Designing a minibinder against a cytochrome P460 domain-containing protein

The starting design is a 72-residue minibinder with three helices, modelled against a cytochrome P460 domain-containing protein from Gammaproteobacteria.

Target sequence: MFKYLVSGLLGLSISFSGMANANSYALNQVYAELVGTQGEIAFPADFQRNLVHLGTTAVMSESMRVQNLNGIYTQAAAVEAYNSTGKWPDGTLFVKDVKLVSSERLTTGLVYHQQANDVFFVMIKDTQGRFANNPHWGEGWGWAMFDATPTVNVSESRAQCQACHAPRRDNDWLYTDQYPALLK

Starting binder sequence: LTEYEEQMLKFMRQLHRYQKKRKKRLHKEAKAKGQEFGYDEKMEALLEKLQKGELNPDETQKVLKAALNYAI

Predicted starting complex, target first:
């Protein structure tokens, strides 16, 4: 009499917990992943991996030294929609990654390189007017600023963010003319 | 000053509050490595005056130009 009641096939439980922990920042997932029910904006911690880089700007001091290197990121799907329609769709996420820089004179000349994170700016497109009672939402966007060390939301006023973006108010508040990934 | 210019000055005041000690530390660290941190001593002095409410009109315009650099 052979007794072999070992159910060796009960061990195949496929756990998706590891895959479910990564934020995708898909256009239809940004609000679930980053935005609280009252419009609170969370930091998109994995943005370098999950967003596409649109371009880098070098910000110069008056002494003509590079003071910052700024990277701009968004979703690949947002770029595709913008290229086909001329508009940024609902759930578009922009991250501006502001770096402090150092320089070193090397064989090829003066080389500027990032030294530390400084601040992050976040914009999230809202075509639905979701948070009329939240002062950080307006003009079709949610606006946030994060300190880098530690990474915490330090946003004081949407008006402060918008003031620096006002020269591009008629271009949906974006400096897209400076993003090489969008140039044709 | 326009309303936008007042908001840009408020932004720069906030930013200096969070960056001040970090910039000083990074300046010393770069120097120790034989590197040069992008520390602008003139602008840092203007930002200290901004926090004290002591900017003159010419100094104010320099700070406003610096504020726009964070939007680019």
């Amino acid at each position: 009499m052979f007794k072999y009641l070992v159910s060796g096939l009960l061990g195949l439980s496929i756990s998706f917990s590891g895959m479910a922990n990564a934020n995708s920042y898909a256009l239809n997932q940004v609000y679930a992943e980053l935005v609280g029910t009252q419009g609170e904006i969370a930091f998109p911690a994995d943005f370098q991996r999950n967003l596409v880089h649109l371009g880098t700007t070098a910000v110069m001091s008056e002494s003509m030294r590079v003071q910052n290197l700024n990277g701009i990121y968004t979703q690949a799907a947002a770029v595709e929609a913008y290229n086909s329609t001329g508009k940024w769709p609902d759930g578009t996420l922009f991250v501006k990654d502001v770096k402090l820089v150092s320089s070193e004179r090397l064989t090829t000349g003066l080389v500027y390189h990032q030294q530390a994170n400084d601040v992050f700016f976040v914009m999230i497109k809202d075509t639905q007017g979701r948070f009329a009672n939240n002062p950080h939402w307006g003009e079709g966007w949610g606006w946030a600023m994060f300190d880098a060390t530690p990474t915490v939301n330090v946003s004081e006023s949407r008006a402060q963010c918008q003031a620096c973006h006002a020269p591009r108010r008629d271009n949906d508040w974006l400096y897209t003319d400076q993003y090489p990934a969008l140039l044709k | 000053l326009t309303e936008y210019e007042e908001q840009m000055l408020k932004f720069m005041r906030q930013l200096h509050r969070y960056q001040k000690k970090r910039k000083k530390r990074l300046h010393k660290e770069a120097k120790a490595k034989g590197q040069e941190f992008g520390y602008d001593e003139k602008m840092e002095a203007l930002l200290e005056k901004l926090q004290k409410g002591e900017l003159n009109p010419d100094e104010t315009q320099k700070v406003l130009k610096a504020a726009l650099n964070y939007a680019i």

The binder lays its long first helix across the target. Along it, F11 rests against target F121, M145, Q160 and C164, R22 pairs with target D118 and D147, and L26 meets target L100, Q115 and A116. The following loop makes backbone hydrogen bonds to a target strand at V101 and S103, while the binder's C-terminal residues lie near target K96, C164 and H165. Every structure and outcome here reflects a computed view of the interface rather than a laboratory measurement. Each trial mutates the template, meaning the best binder so far.

Is L15H with D40H expected to be affinity-enhancing or affinity-reducing? It is expected to be neither, so the template stays. In the first helix, H15 hydrogen-bonds to target D118 and leans on target V119, which leucine only grazes. In the loop, H40 keeps its contact with target S61 and adds target Q67 and a hydrogen bond to target S63. Extra contacts need not improve a design.

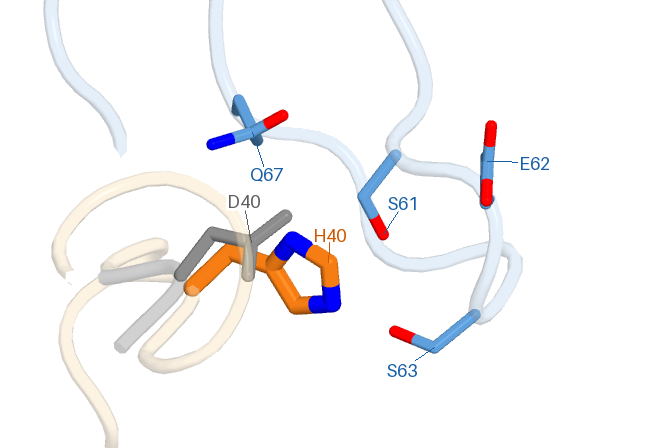
D40H beside target S61, S63 and Q67, with the old side chain gray, the new one orange and target residues blue. These views use one predicted model apiece and draw its polar contacts as dashes; only those that persist from model to model count as bonds in the text.

Is the Q14N variant predicted to be the better binder? No, it is predicted to be comparable and is not kept. The shorter amide, midway along the first helix, still touches target E156 but loses the hydrogen bond to the target V154 backbone. That bond alone appears to matter little.

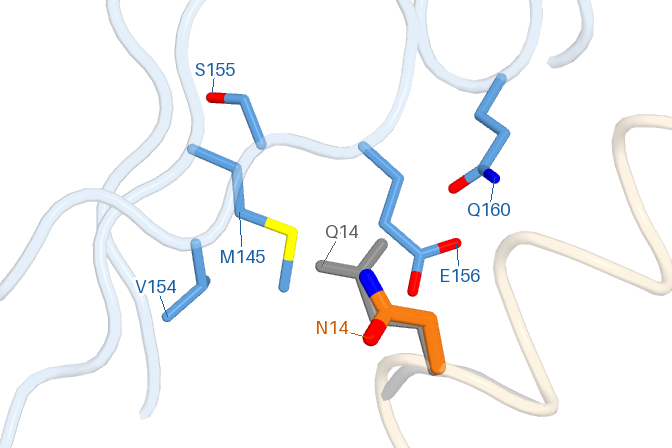
Q14N with target M145, V154, E156 and Q160.

Are Q7S and Q35K together predicted to strengthen or weaken binding? They are predicted to weaken it. In the loop, K35 trades a hydrogen bond to target E104 for a salt bridge and also bonds to target H113. However, S7 largely loses the helix's contact with target A159, and binder L26 lets go of target Q115. These losses may outweigh the new charge pair.

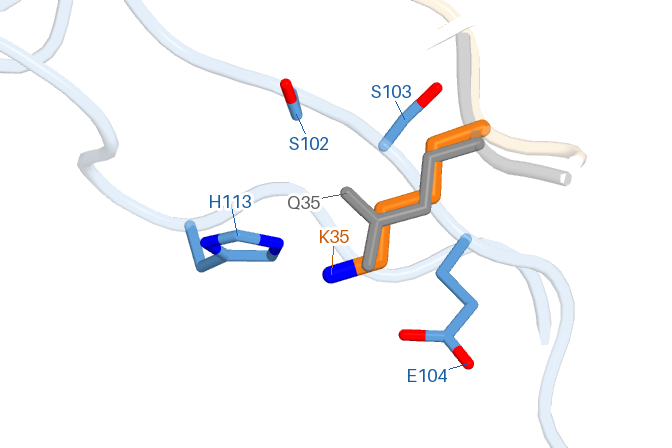
Q35K with target S102, S103, E104 and H113.

Is R22L expected to enhance or reduce affinity? It is expected to reduce it. Arginine reaches from the first helix to form salt bridges with target D118 and D147 and a hydrogen bond to the former's backbone. Leucine only skims target N117 and T149, and its nonpolar side chain probably suits this acidic patch poorly.

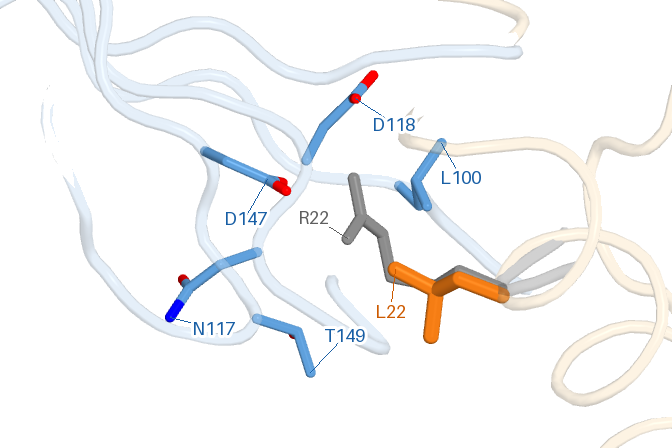
R22L with target N117, D118, D147 and T149.

Is the variant with F37Y and A71L predicted to be the better binder? No, it is predicted to be far worse. In the template, loop residue F37 lies on target L100 and Q115, and A71, near the C-terminus, nestles against target C164, H165 and Y175. The variant cannot be placed reliably, so there are no new contacts to explain the result or separate the mutations.

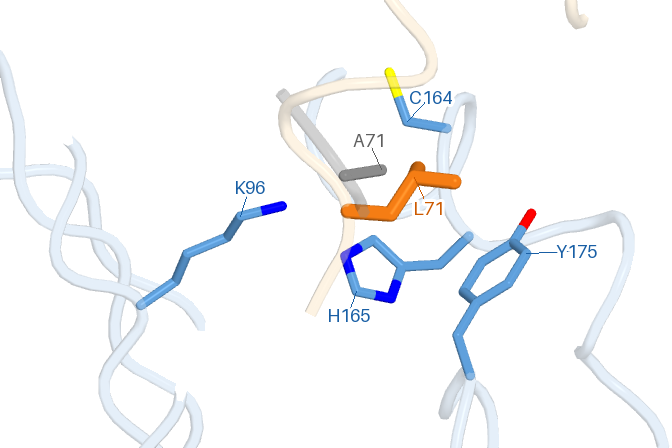
A71L with target K96, C164, H165 and Y175.

Are Y4D and Q14Y together predicted to strengthen or weaken binding? They are predicted to strengthen it, and both enter the template. At the start of the first helix, D4 gives up tyrosine's contact with target A166 but forms a salt bridge with target R169. Y14 preserves the interactions with target V154 and E156 and adds packing against target M145. Either mutation could be responsible, and the gain comes even though binder R22 loses its salt bridges in this model.

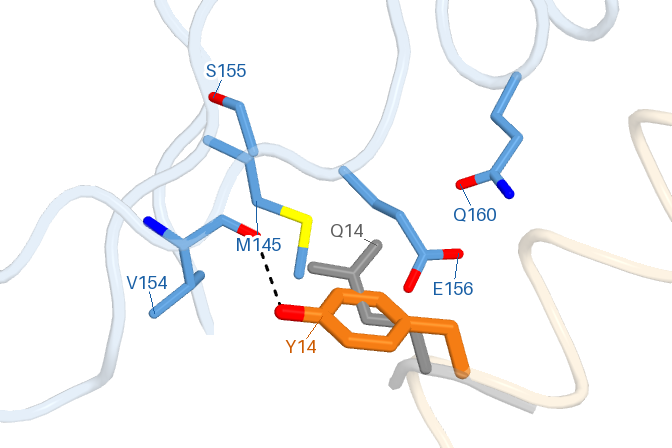
Q14Y with target M145, V154, E156 and Q160.

Is Y18R with K42E expected to enhance or reduce affinity? It is expected to enhance it, and both mutations are carried forward. In the first helix, R18 stays against target V154 and replaces tyrosine's hydrogen bond to target D147 with a salt bridge. In the second helix, E42 largely loses lysine's contact with target E62. The new charge pair is the likelier cause, though it is not tested alone.

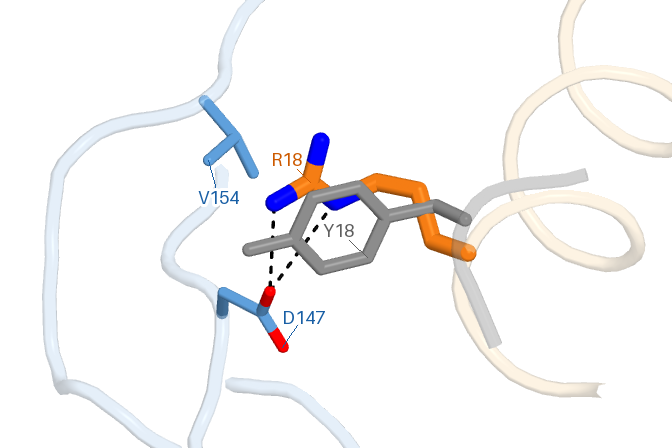
Y18R with target D147 and V154.

Is the variant with M8A and D40V predicted to bind better? No, it is predicted to bind worse. M8 extends from the first helix to target A163 and C164, whereas alanine hardly reaches the former. In the loop, V40 keeps target S61 but exchanges its ties to target Q67 for contact with target R65. Lost packing, a lost hydrogen bond or both may be responsible.

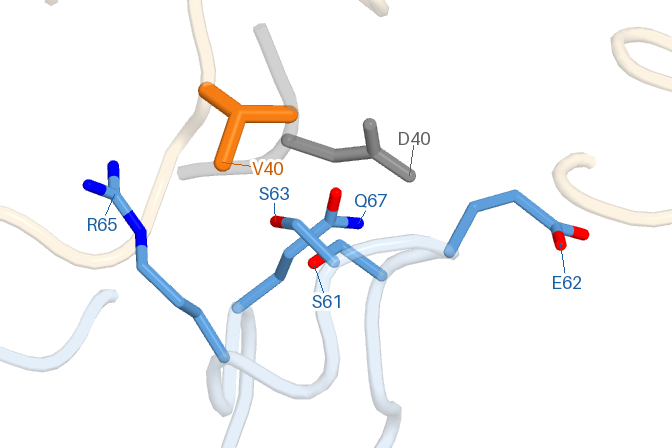
D40V with target S61, R65 and Q67.

Is Y14E predicted to strengthen or weaken binding? It is predicted to weaken it. Glutamate loses tyrosine's packing against target M145 and its bond to the target V154 backbone, and brings a negative charge close to target E156. Binder R18 also loses its salt bridge to target D147. Since the earlier asparagine drops the same backbone bond harmlessly, repulsion and lost packing seem the better explanation.

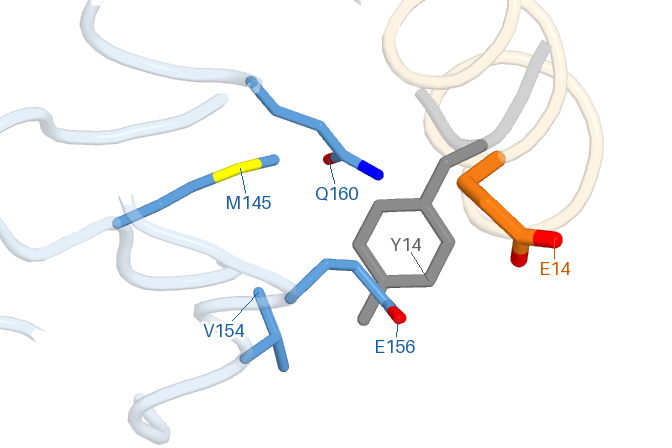
Y14E with target M145, V154, E156 and Q160.

Is Y70F expected to be affinity-enhancing or affinity-reducing? It is expected to be neither, and tyrosine stays. At the end of the third helix, either ring rests on target V98 and F121, with phenylalanine also touching target V119. The hydroxyl seems dispensable on this hydrophobic surface.

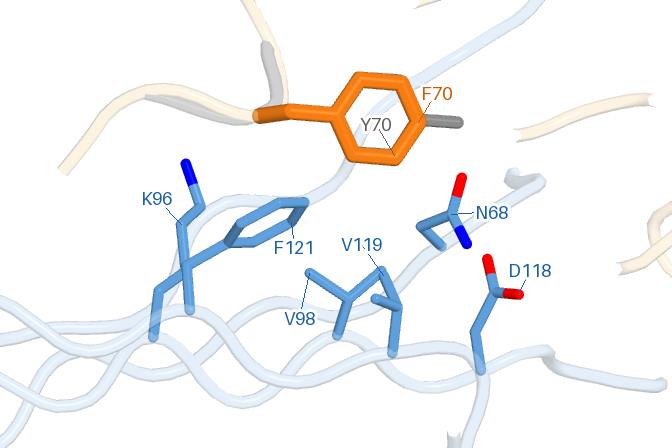
Y70F with target K96, V98, V119 and F121.

Is the variant with G34H and A71F predicted to be the better binder? No, it is predicted to be far worse. Loop residue G34 only brushes target E104, and histidine finds no stable partner. F71 reaches target F121 and C161 but loses alanine's contact with target Y175, while binder F11 loses target C164. Together with the leucine trial, this suggests that bulk at position 71 disturbs the fit.

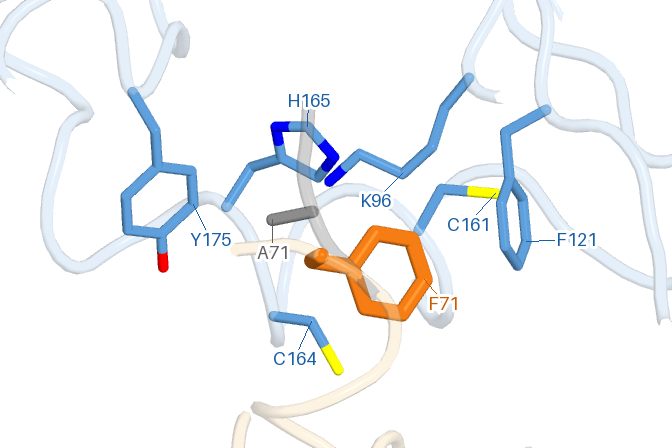
A71F with target F121, C161, C164, H165 and Y175.

Is Q19R predicted to strengthen or weaken binding? It is predicted to strengthen it, and R19 joins the template. Glutamine in the first helix hydrogen-bonds to target D118, whereas arginine lies against that residue and forms a salt bridge. As the only mutation in this trial, it gives direct support for a positive charge facing this acidic patch.

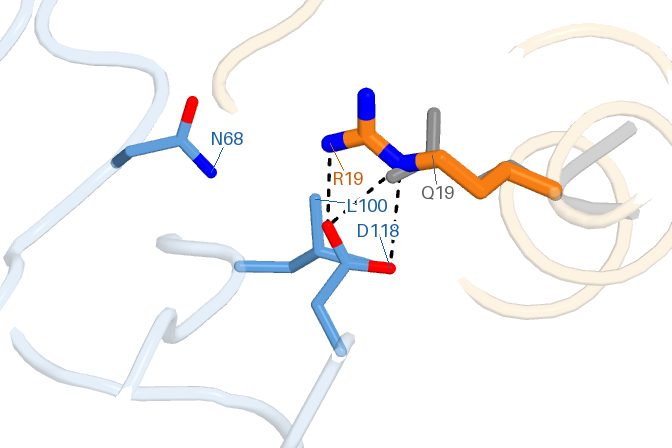
Q19R with target N68, L100 and D118.

Is E36Q expected to raise or lower affinity? It is expected to do neither, and glutamate stays. Glutamine adds a hydrogen bond to target R65, but both residues make the same backbone pairing with target S103. This loop position probably contributes mainly through its backbone.

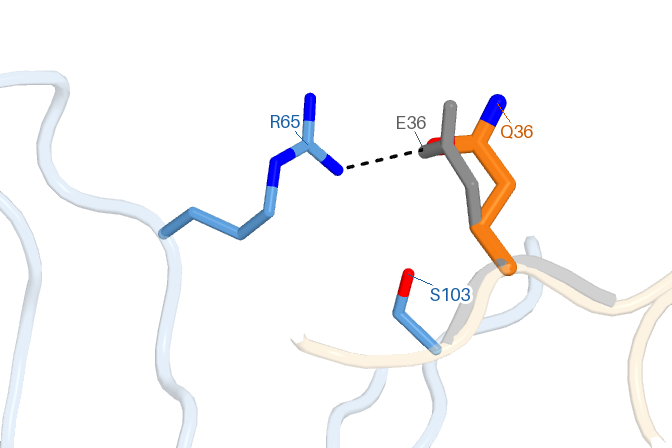
E36Q with target R65 and S103.

Is the variant with Y39R and E42D predicted to bind better? No, it is predicted to be comparable, leaving the template unchanged. In the loop, R39 loses the backbone hydrogen bond that Y39 makes with target R65. D42 loses glutamate's already faint contact with target E62. Both positions appear peripheral.

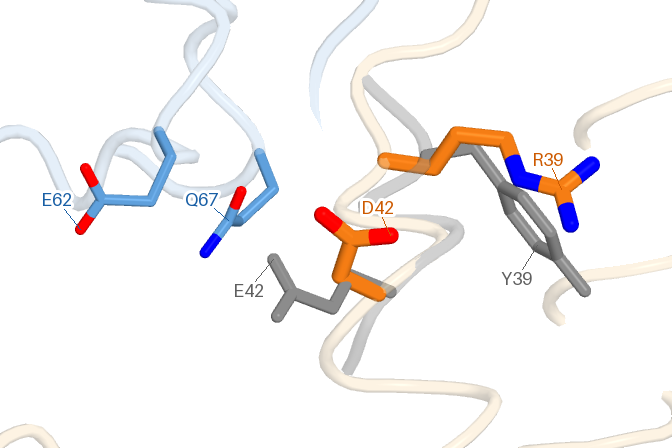
Y39R and E42D with target E62 and Q67.

Are L26M and I72K together predicted to strengthen or weaken binding? They are predicted to weaken it. In the current template, the terminal I72 sits among target F94, K96, F121, V122, M123 and L174, with backbone bonds to target H165, Y175 and Y179. Lysine leaves this mostly hydrophobic pocket to lie against target Y175 and Q178, plausibly because burying a charge is costly. M26 loses leucine's contact with target L100, which may also contribute.

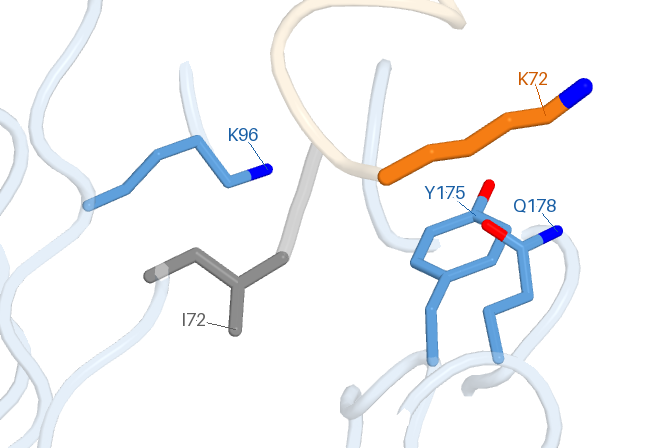
I72K with target K96, Y175 and Q178, the old binder overlaid on the new pose.

Is F11M with R18H expected to enhance or reduce affinity? It is expected to reduce it greatly. M11 retains target F121 and C164 but swaps target Q160 for target M145. H18 loses the salt bridge to target D147 and the contact with target V154. Between them, binder Y14 loses its hydrogen bond. The middle of the first helix seems less well seated, though neither mutation can be singled out.

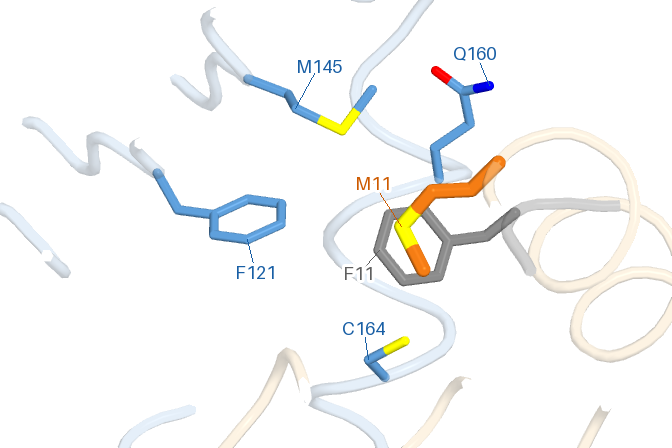
F11M with target F121, M145, Q160 and C164.

Is the variant with L26K and E29K predicted to be the better binder? No, it is predicted to be worse. Late in the first helix, K26 gives up leucine's hold on target L100 and Q115 and only grazes target A116. Position 29 has little target contact before or after, so lost hydrophobic packing at 26 is the likelier cause.

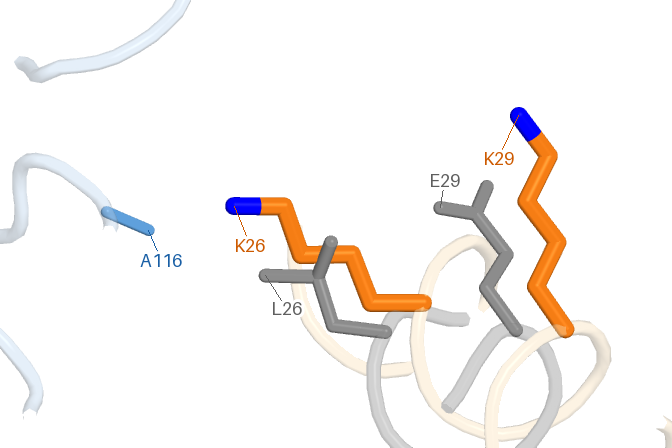
L26K and E29K with target A116, the old binder overlaid on the new pose.

Are L26Y and A71Y together predicted to strengthen or weaken binding? They are predicted to weaken it greatly. Y26 preserves leucine's contacts, whereas Y71 gains target F121 but loses target H165 and Y175. This again points to crowding at position 71, although every enlargement there comes with another mutation.

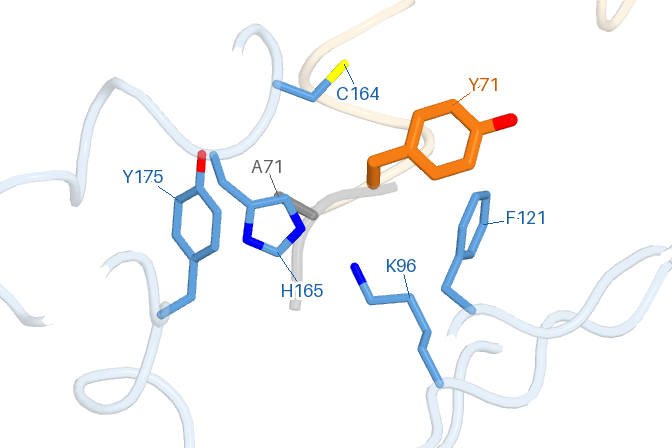
A71Y with target K96, F121, C164, H165 and Y175.

The best design overall carries Y4D, Q14Y, Y18R, Q19R and K42E. It is predicted to bind far better than the starting design, and its interface is modelled with confidence.

Final binder sequence: LTEDEEQMLKFMRYLHRRRKKRKKRLHKEAKAKGQEFGYDEEMEALLEKLQKGELNPDETQKVLKAALNYAI

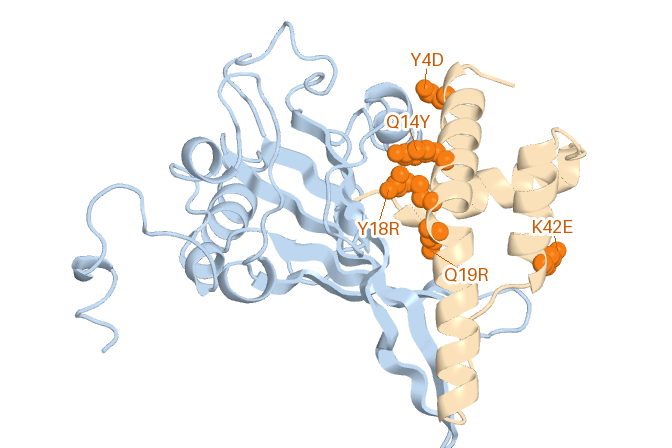
The final complex, with the target pale blue, the binder pale orange and side chains that differ from the start as orange spheres.

For this target, the predictions favor a first helix with arginines at 18, 19 and 22 facing target D118 and D147, with single mutations supporting 19 and 22. They also favor tyrosine at 14 against target M145 and, less certainly, aspartate at 4 beside target R169. Paired mutations suggest keeping the binder's hydrophobic M8, F11 and L26, a small A71, and a nonpolar I72 in the pocket around target F94 and M123. Either tyrosine or phenylalanine serves at binder position 70, while 36 and 38 hold the target strand through their backbones. The predictions disfavor an acidic residue at 14 and leucine at 22 and, with the caution due to paired mutations, lysine at 26 or 72, the combined replacement of F11 and R18, and a bulky side chain at 71.